Target, the CdiI C-terminal domain-containing protein from Gammaproteobacteria: MYKFNLTENGMGSIQIDDFKEFFESDLSYWSKEMYEAHWLKASEEVEAGNSVSFITSITEPDSSNFIRSWSCYSINGELIFQERILFLDDLESSFNLKEPHKNIESYESVSEDGDKISEWLTRA
Starting binder: MKVLKEGRELLKAVKKIGSLSKETIKRFVKKMEEEYKAYVAKHPEEAEALAKEFAKFLEEAEEILQ

Co-folded model of the target and the binder:
């Protein structure tokens, strides 16, 4: 089981089973309600079997170099969560603002340098 | 160099909340170094000033990673 929460002052959290981590959501571009609507839609896509990006902090994409997200990969009946700093220049196409959950990098379990990427698993 | 300023602000938020894993910080630092080197190659007149700012970014990241 997983859950995202956000307070009025931009203090956010993700919980994945017994694991909990905090983050700060920038409220200058997206409101609290916009983050929550995005997380709801992204969760619907996860239930449909799709891998998504849960964006946790975003500023105007045309003037931003990177955003923060928790990527969720749906693989073999499991959900694999990885915290990402998504550089917008690394996307194959421009940032998709209409479907923000689609701004996701390919799954990797090991970095270019051979280090295991930190990840958390739960059942789909 | 806007991305370097954004990176230092992210590190300040991480120090306040303690939210990013060390592996994520290491990958972020590597990506920032690539961006810095590419930018300085295109703007050599800014190299000295940016070297100082990038050195501060590295110090701030190391404080988190130690």
């Amino acid at each position: 089981m997983y859950k995202f929460n956000l307070t009025e002052n931009g203090m956010g959290s993700i919980q994945i089973d017994d694991f909990k981590e905090f983050f700060e959501s920038d409220l200058s571009y997206w409101s609290k309600e916009m983050y929550e609507a995005h997380w709801l839609k992204a969760s619907e896509e996860v239930e449909a079997g799709n891998s998504v990006s849960f964006i946790t902090s975003i500023t105007e994409p045309d003037s931003s170099n990177f955003i923060r997200s928790w990527s969720c990969y749906s693989i073999n009946g499991e959900l694999i969560f990885q915290e990402r700093i998504l550089f917008l220049d690394d996307l194959e196409s421009s940032f998709n603002l209409k479907e923000p959950h689609k701004n996701i990098e390919s799954y990797e379990s090991v970095s270019e340098d051979g280090d295991k990427i930190s990840e958390w698993l739960t059942r789909a | 160099m806007k991305v370097l300023k954004e990176g230092r602000e992210l590190l300040k938020a991480v120090k306040k909340i303690g939210s990013l894993s060390k592996e994520t910080i290491k990958r972020f630092v590597k990506k920032m170094e690539e961006e810095y080197k590419a930018y300085v190659a295109k703007h050599p007149e800014e190299a000295e000033a940016l070297a100082k700012e990038f050195a501060k970014f590295l110090e701030e990241a190391e404080e988190i990673l130690q």
Nobody has measured binding here; the structures and the effects of every edit alike are computed by a model.

Problem: The first step makes the edit I17N in helix 1 of the binder. I17 packs on the target's M11, F22 and E24. Does predicted binding survive I17N intact?

Solution: Yes, and it is predicted to improve. N17 gives up the packing and H-bonds to target E24. A likely reason is that a polar side chain suits this acidic neighbor better than a greasy one. N17 is carried forward.

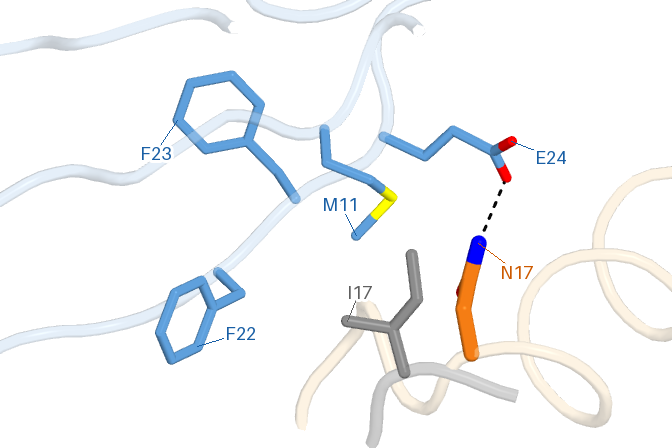
I17N in close-up, with the old side chain gray, the new one orange and target residues M11, F22, F23 and E24 blue. The close-ups each come from a single predicted structure, whose polar contacts are dashed; the text counts only contacts that most of the models share.

Problem: The next edit is E6P, also in helix 1. E6 H-bonds to target N65, at both its backbone and its side chain, and packs on N65 and F66. We are deciding which designs to keep, so should the E6P variant be predicted to bind worse than the working design?

Solution: Yes, far worse. P6 packs on target S64 and F66 but makes no H-bond, and the binder shifts on the target. Binder residues K2 and V3 lose contacts too. Proline has no side-chain group to pair with N65 and tends to disrupt a helix, which probably explains the drop. E6 stays.

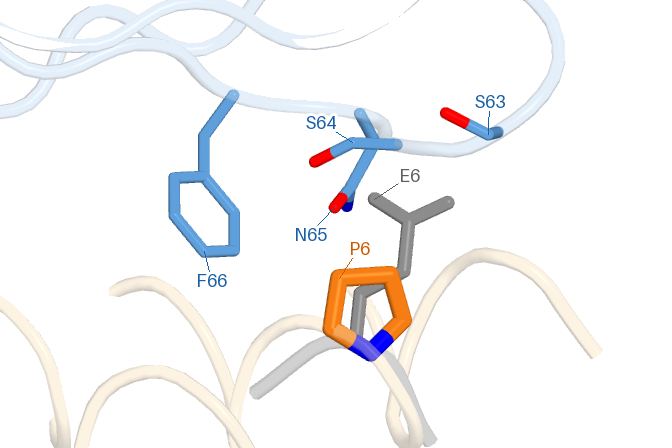
E6P in close-up, with target residues S63, S64, N65 and F66.

Problem: Now G7N, one position along helix 1. G7 has no side chain beyond a hydrogen and only grazes target F66. Would the G7N variant be predicted to bind less well than the working design?

Solution: Yes, much less well. N7 packs on F66, yet the binder settles in a different pose. The added bulk probably does not fit where the helix runs close to the target. G7 is kept.

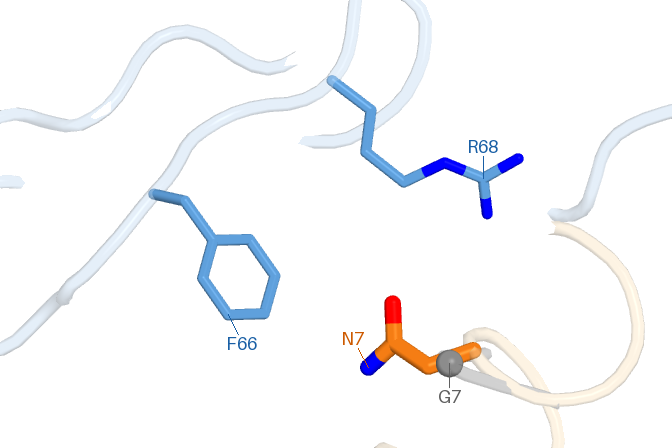
G7N in close-up, the old binder laid onto the new pose, with target residues F66 and R68.

Problem: The edit is V3N, near the start of helix 1, where V3 packs on target N65 and F66. Does predicted binding survive V3N intact?

Solution: Yes, intact: the prediction is about the same. N3 still packs on N65 and F66. Around it, K2 loses its H-bond to the backbone of S63, while L10 trades packing on F66 and R68 for packing on I85. These gains and losses may roughly cancel. With no clear advantage, V3 remains in the working design.

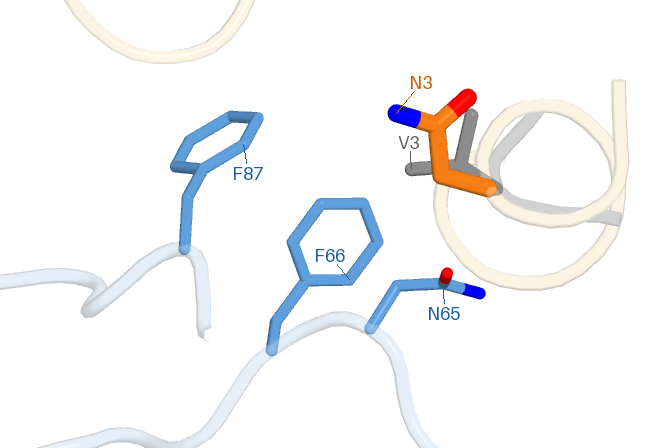
V3N in close-up, with target residues N65, F66 and F87.

Problem: This step moves to the loop after helix 1, with the edit S19R. S19 packs on target F23 and H-bonds to R68 through both its backbone and its side chain. When choosing what to keep, should we expect the S19R variant to bind worse than the working design?

Solution: Yes, far worse, the model predicts. R19 packs on target M11, F22 and F23, but both H-bonds to R68 are gone. A second positive charge near R68 is probably unwelcome. S19 is retained.

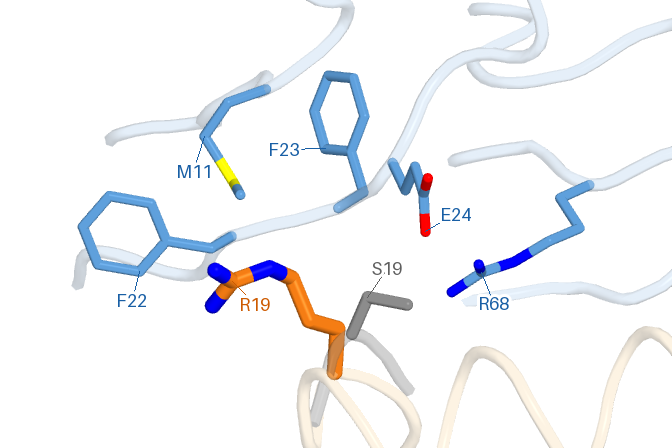
S19R in close-up, with target residues M11, F22, F23, E24 and R68.

Problem: Four edits arrive together: S19G and L20Y in the loop, E23S and F28L in helix 2. S19 touches target F23 and R68, as before. L20 packs on E83 and I85. E23 packs on I117 and S118 and H-bonds to S118, backbone and side chain. F28 packs on F66, I85 and F87. Would this variant be predicted to bind less well than the working design?

Solution: Yes, far less well, and in a different pose. G19 only brushes K116, I117 and S118. Y20 packs on E83, R84 and I85 and H-bonds to the backbone of E83 and R84. S23 loses S118 and uses its backbone to reach D113, while L28 no longer packs on F87. The lost contacts may outweigh those Y20 gains, but the step cannot say which edit does the damage. All four are dropped.

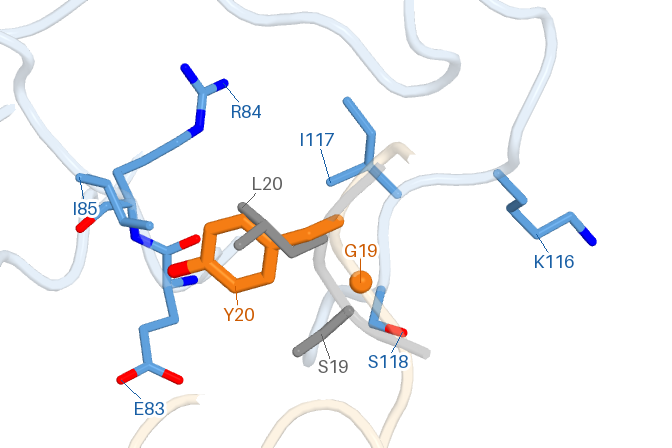
S19G and L20Y in close-up, the old binder laid onto the new pose, with target residues E83, R84, I85, K116, I117 and S118.

Problem: The edit N17M returns to helix 1, where N17 H-bonds to target E24. Does predicted binding survive N17M intact?

Solution: No, it is predicted to weaken. M17 packs on target M11 but cannot H-bond to E24. As with the original isoleucine, a hydrophobic side chain seems a poorer match for this acidic spot. N17 stays.

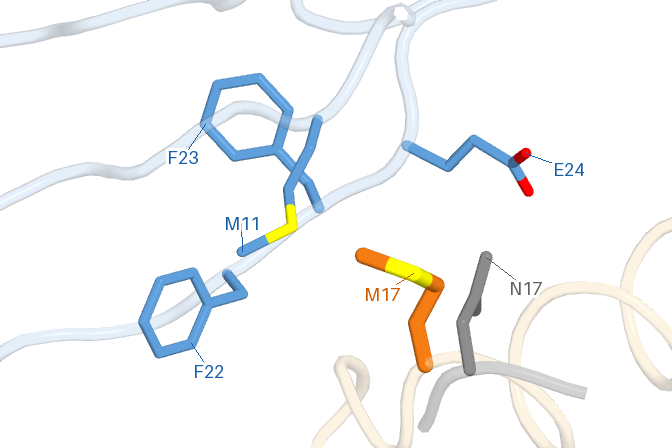
N17M in close-up, with target residues M11, F22, F23 and E24.

Problem: Another four edits come at once: V3Y, E6L and K16Y in helix 1, and E23L in helix 2. V3 packs on target N65 and F66; E6 packs there too and H-bonds to N65. K16 has no steady contact. E23 packs on I117 and S118 and H-bonds to S118. Is this a design to discard, predicted to bind worse than the working design?

Solution: Yes, far worse. Y3 packs on S63, S64 and N65, and L6 on S64 and F66. Y16 still finds no steady partner, and L23 packs on D115 and I117. The H-bonds to N65 and S118 disappear, a plausible cause since leucine's side chain cannot make them. The edits are not separated, so none can be blamed alone, and none is kept.

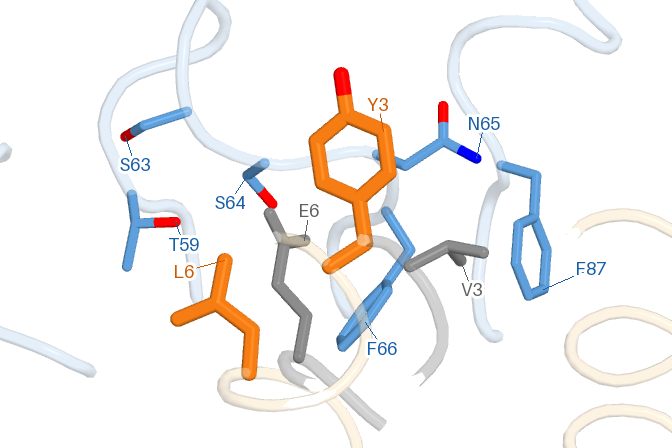
V3Y and E6L in close-up, with target residues T59, S63, S64, N65, F66 and F87.

Problem: The loop edit L20A comes next. L20 packs on target E83 and I85. Would the L20A variant be predicted to bind less well than the working design?

Solution: Yes, less well. A20 only grazes R68 and E83, although binder residue L10 gains packing on I85. Alanine is probably too small to fill the space leucine occupied. L20 stays.

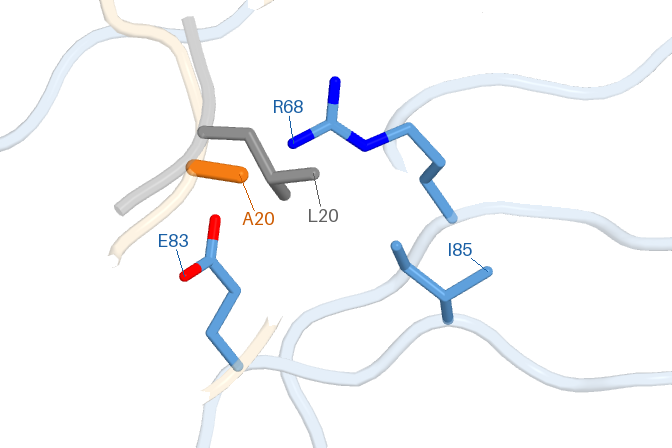
L20A in close-up, with target residues R68, E83 and I85.

Problem: Here E6K is tried by itself. E6 holds target N65 with H-bonds to its backbone and side chain, and packs on N65 and F66. Does predicted binding survive E6K intact?

Solution: No, it is predicted to weaken greatly. K6 packs on S63 and F66 but makes neither H-bond to N65. K2 also loses its H-bond to the backbone of S63. Losing the pairing with N65 is the likely problem, as it may be for P6. E6 is kept.

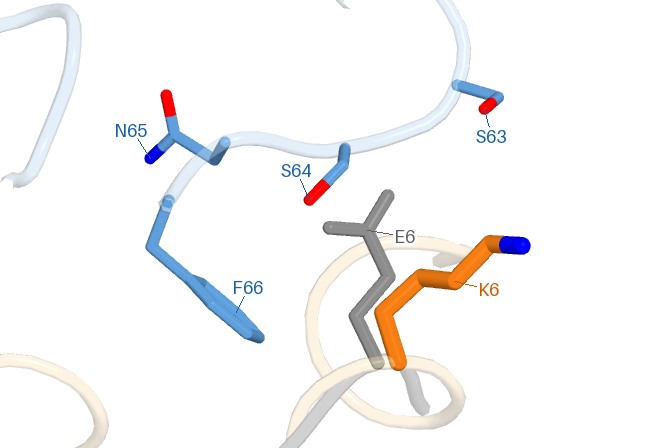
E6K in close-up, with target residues S63, S64, N65 and F66.

Problem: E6K now comes with K16T in helix 1 and E23Q and F28A in helix 2. E6 contacts target N65 and F66, K16 nothing steadily, E23 I117 and S118, and F28 packs on F66, I85 and F87. Sorting designs to keep, should we predict that this one binds worse than the working design?

Solution: Yes, worse, and the binder shifts. K6 packs on N65 and F87 and forms a salt bridge with D89. T16 just touches E24. Q23 packs on I117 and H-bonds to the backbone of K116 and S118. A28 packs only on F87, perhaps because it is so much smaller than phenylalanine. The separate effects stay unresolved, and the working design is unchanged.

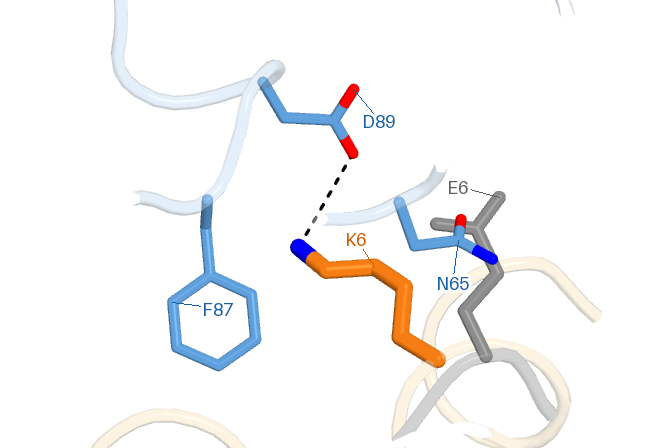
E6K in close-up, the old binder laid onto the new pose, with target residues N65, F87 and D89.

Problem: The edit is E35S, toward the end of helix 2, where E35 barely meets target F87. Would the E35S variant be predicted to bind less well than the working design?

Solution: Yes, less well. S35 meets F87 just as lightly, so the contacts do not explain the result. E35 stays for now.

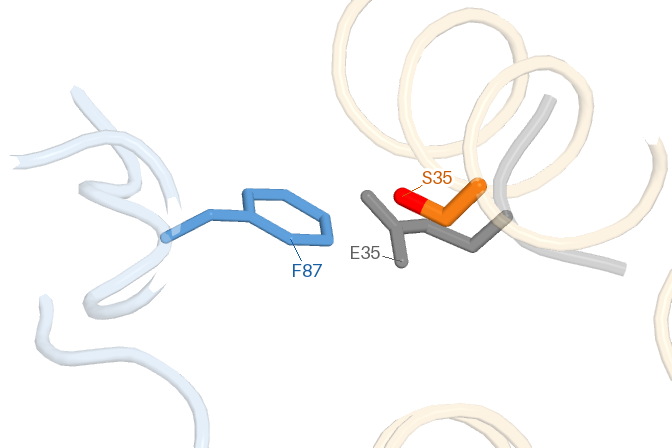
E35S in close-up, with target residue F87.

Problem: K30R swaps one positive side chain for another in helix 2. K30 packs on target D113 and forms a salt bridge with it. Does predicted binding survive K30R intact?

Solution: No, it is predicted to weaken. R30 pairs with E112 instead of D113. In the loop, S19 turns from R68 to E21, and S21 loses an H-bond to E83. Since the charge is unchanged, these rearrangements may be what costs binding. K30 is retained.

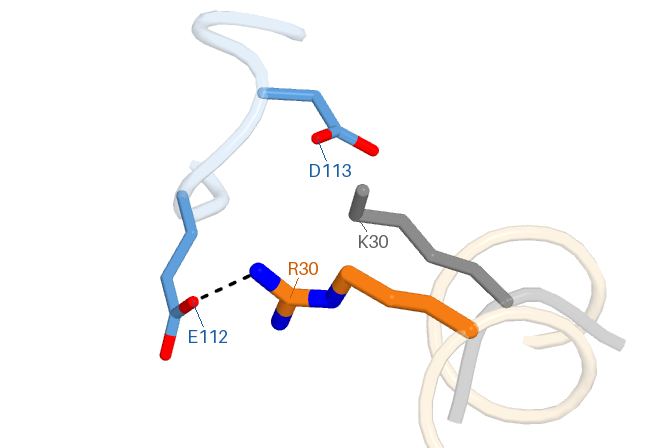
K30R in close-up, with target residues E112 and D113.

Problem: F28I is tested alone. F28, in helix 2, packs on target F66, I85 and F87. If we keep only promising designs, is the F28I variant predicted to bind worse than the working design?

Solution: Yes, far worse, and in a different pose. I28 packs only on F87. It is still hydrophobic, but it lacks the broad aromatic ring that probably lets F28 reach all three residues. F28 stays.

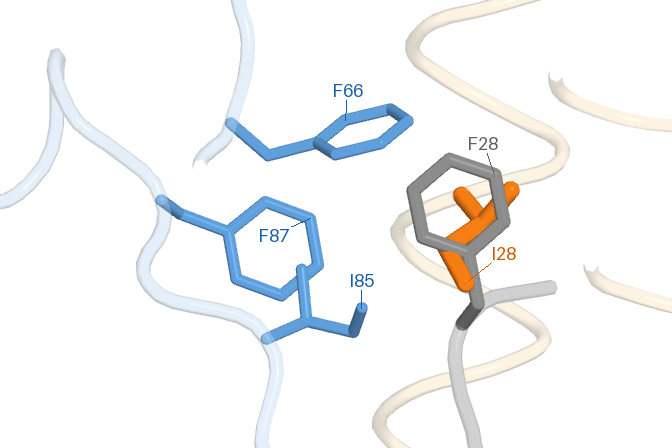
F28I in close-up, with target residues F66, I85 and F87.

Problem: E35K reverses the charge at position 35, where E35 barely meets target F87. Would the E35K variant be predicted to bind less well than the working design?

Solution: No, it is predicted to bind better. K35 packs on F87 and forms salt bridges with D89 and D90. A positive charge probably suits this acidic pair. K35 joins N17 in the working design.

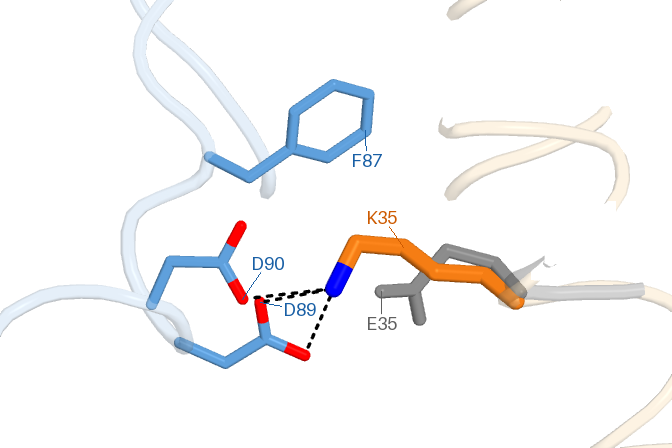
E35K in close-up, with target residues F87, D89 and D90.

Problem: The same position now takes K35F. K35 packs on target F87 and pairs with D89 and D90. Does predicted binding survive K35F intact?

Solution: No, it is predicted to weaken. F35 still packs on F87 but forms no salt bridge, and V3 stops packing on F87. An uncharged ring cannot replace lysine's attraction to the two acids, the likely reason for the loss. K35 stays.

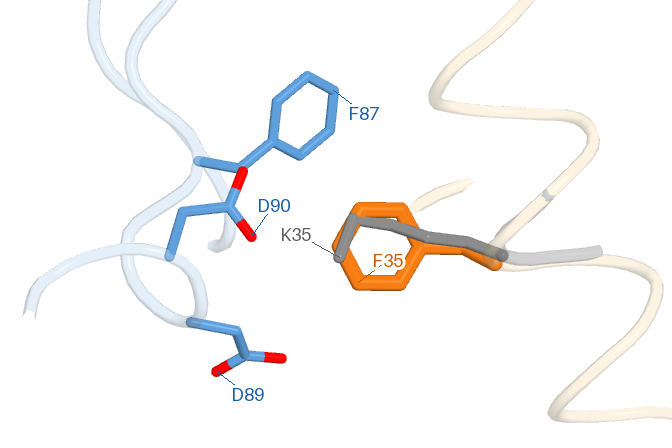
K35F in close-up, with target residues F87, D89 and D90.

Problem: Four edits are made together: V3L and K16R in helix 1, L20M in the loop and E23D in helix 2. V3 packs on target N65, F66 and F87; K16 has no steady contact; L20 packs on E83 and I85; E23 packs on S118 and H-bonds to its backbone and side chain. In choosing what to keep, should we predict worse binding than the working design?

Solution: No, better binding is predicted. L3 packs on N65 and F66. R16 forms a salt bridge with E24. M20 keeps E83 and I85, and its backbone H-bonds to E21. D23 preserves the contacts with S118. S19 loses F23 and R68, however. The new pairing with E24 may help, but the edits are not tested apart. All four are carried forward.

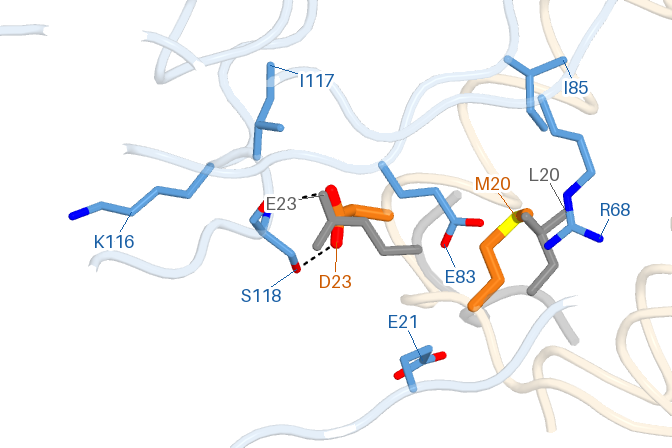
L20M and E23D in close-up, with target residues E21, R68, E83, I85, K116, I117 and S118.

Problem: E62A lies in helix 3, where E62 has no steady contact with the target. Would the E62A variant be predicted to bind less well than the working design?

Solution: No, about as well. A62 makes no steady contact either, consistent with a position away from the interface. E62 is left in place.

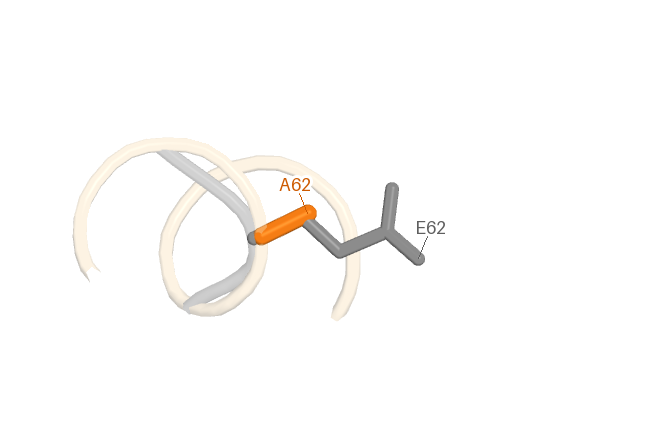
E62A in close-up, with no target residue near enough to be drawn.

Problem: R27M replaces a charged side chain in helix 2. R27 packs on target I117. Does predicted binding survive R27M intact?

Solution: No, it is predicted to weaken. M27 still packs on I117, but nearby D23 loses its packing on S118 and its H-bond to that residue's backbone. Those losses may account for the drop, though the contacts do not show why the edit causes them. R27 stays.

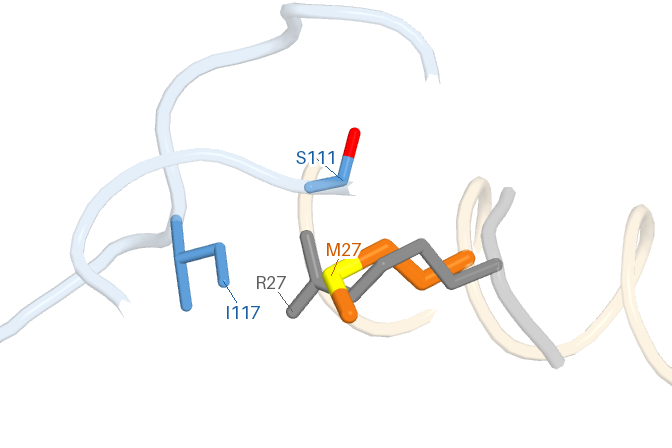
R27M in close-up, with target residues S111 and I117.

The best design overall carries I17N, E35K, V3L, K16R, L20M and E23D, and is predicted to bind far better than the start: MKLLKEGRELLKAVKRNGSMSKDTIKRFVKKMEEKYKAYVAKHPEEAEALAKEFAKFLEEAEEILQ

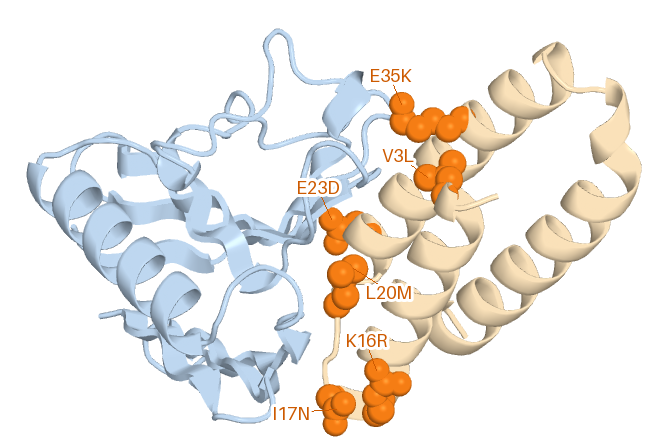
The whole final complex, target pale blue and binder pale orange, with side chains that differ from the start as orange spheres.

What does this target want from a binder? The predictions favor a hydrophobic center with polar and charged contacts around it. F28 serves target F66, I85 and F87, and isoleucine is a poor substitute. At position 20, leucine or methionine reaches E83 and I85; alanine falls short. Position 3 is more tolerant.

Around that center, E6 should stay glutamate to hold N65, G7 should stay small, and N17 suits E24 better than isoleucine or methionine. K35 answers D89 and D90, while K30 is preferred to arginine near D113. R27 is preferred to methionine beside I117. R16 toward E24 and D23 at S118 look favorable, but their separate effects are unknown.

The predictions advise against arginine at position 19, although the bond from S19 to R68 is not essential, since the best design lacks it. They also advise against giving up polar pairings merely to gain hydrophobic contact.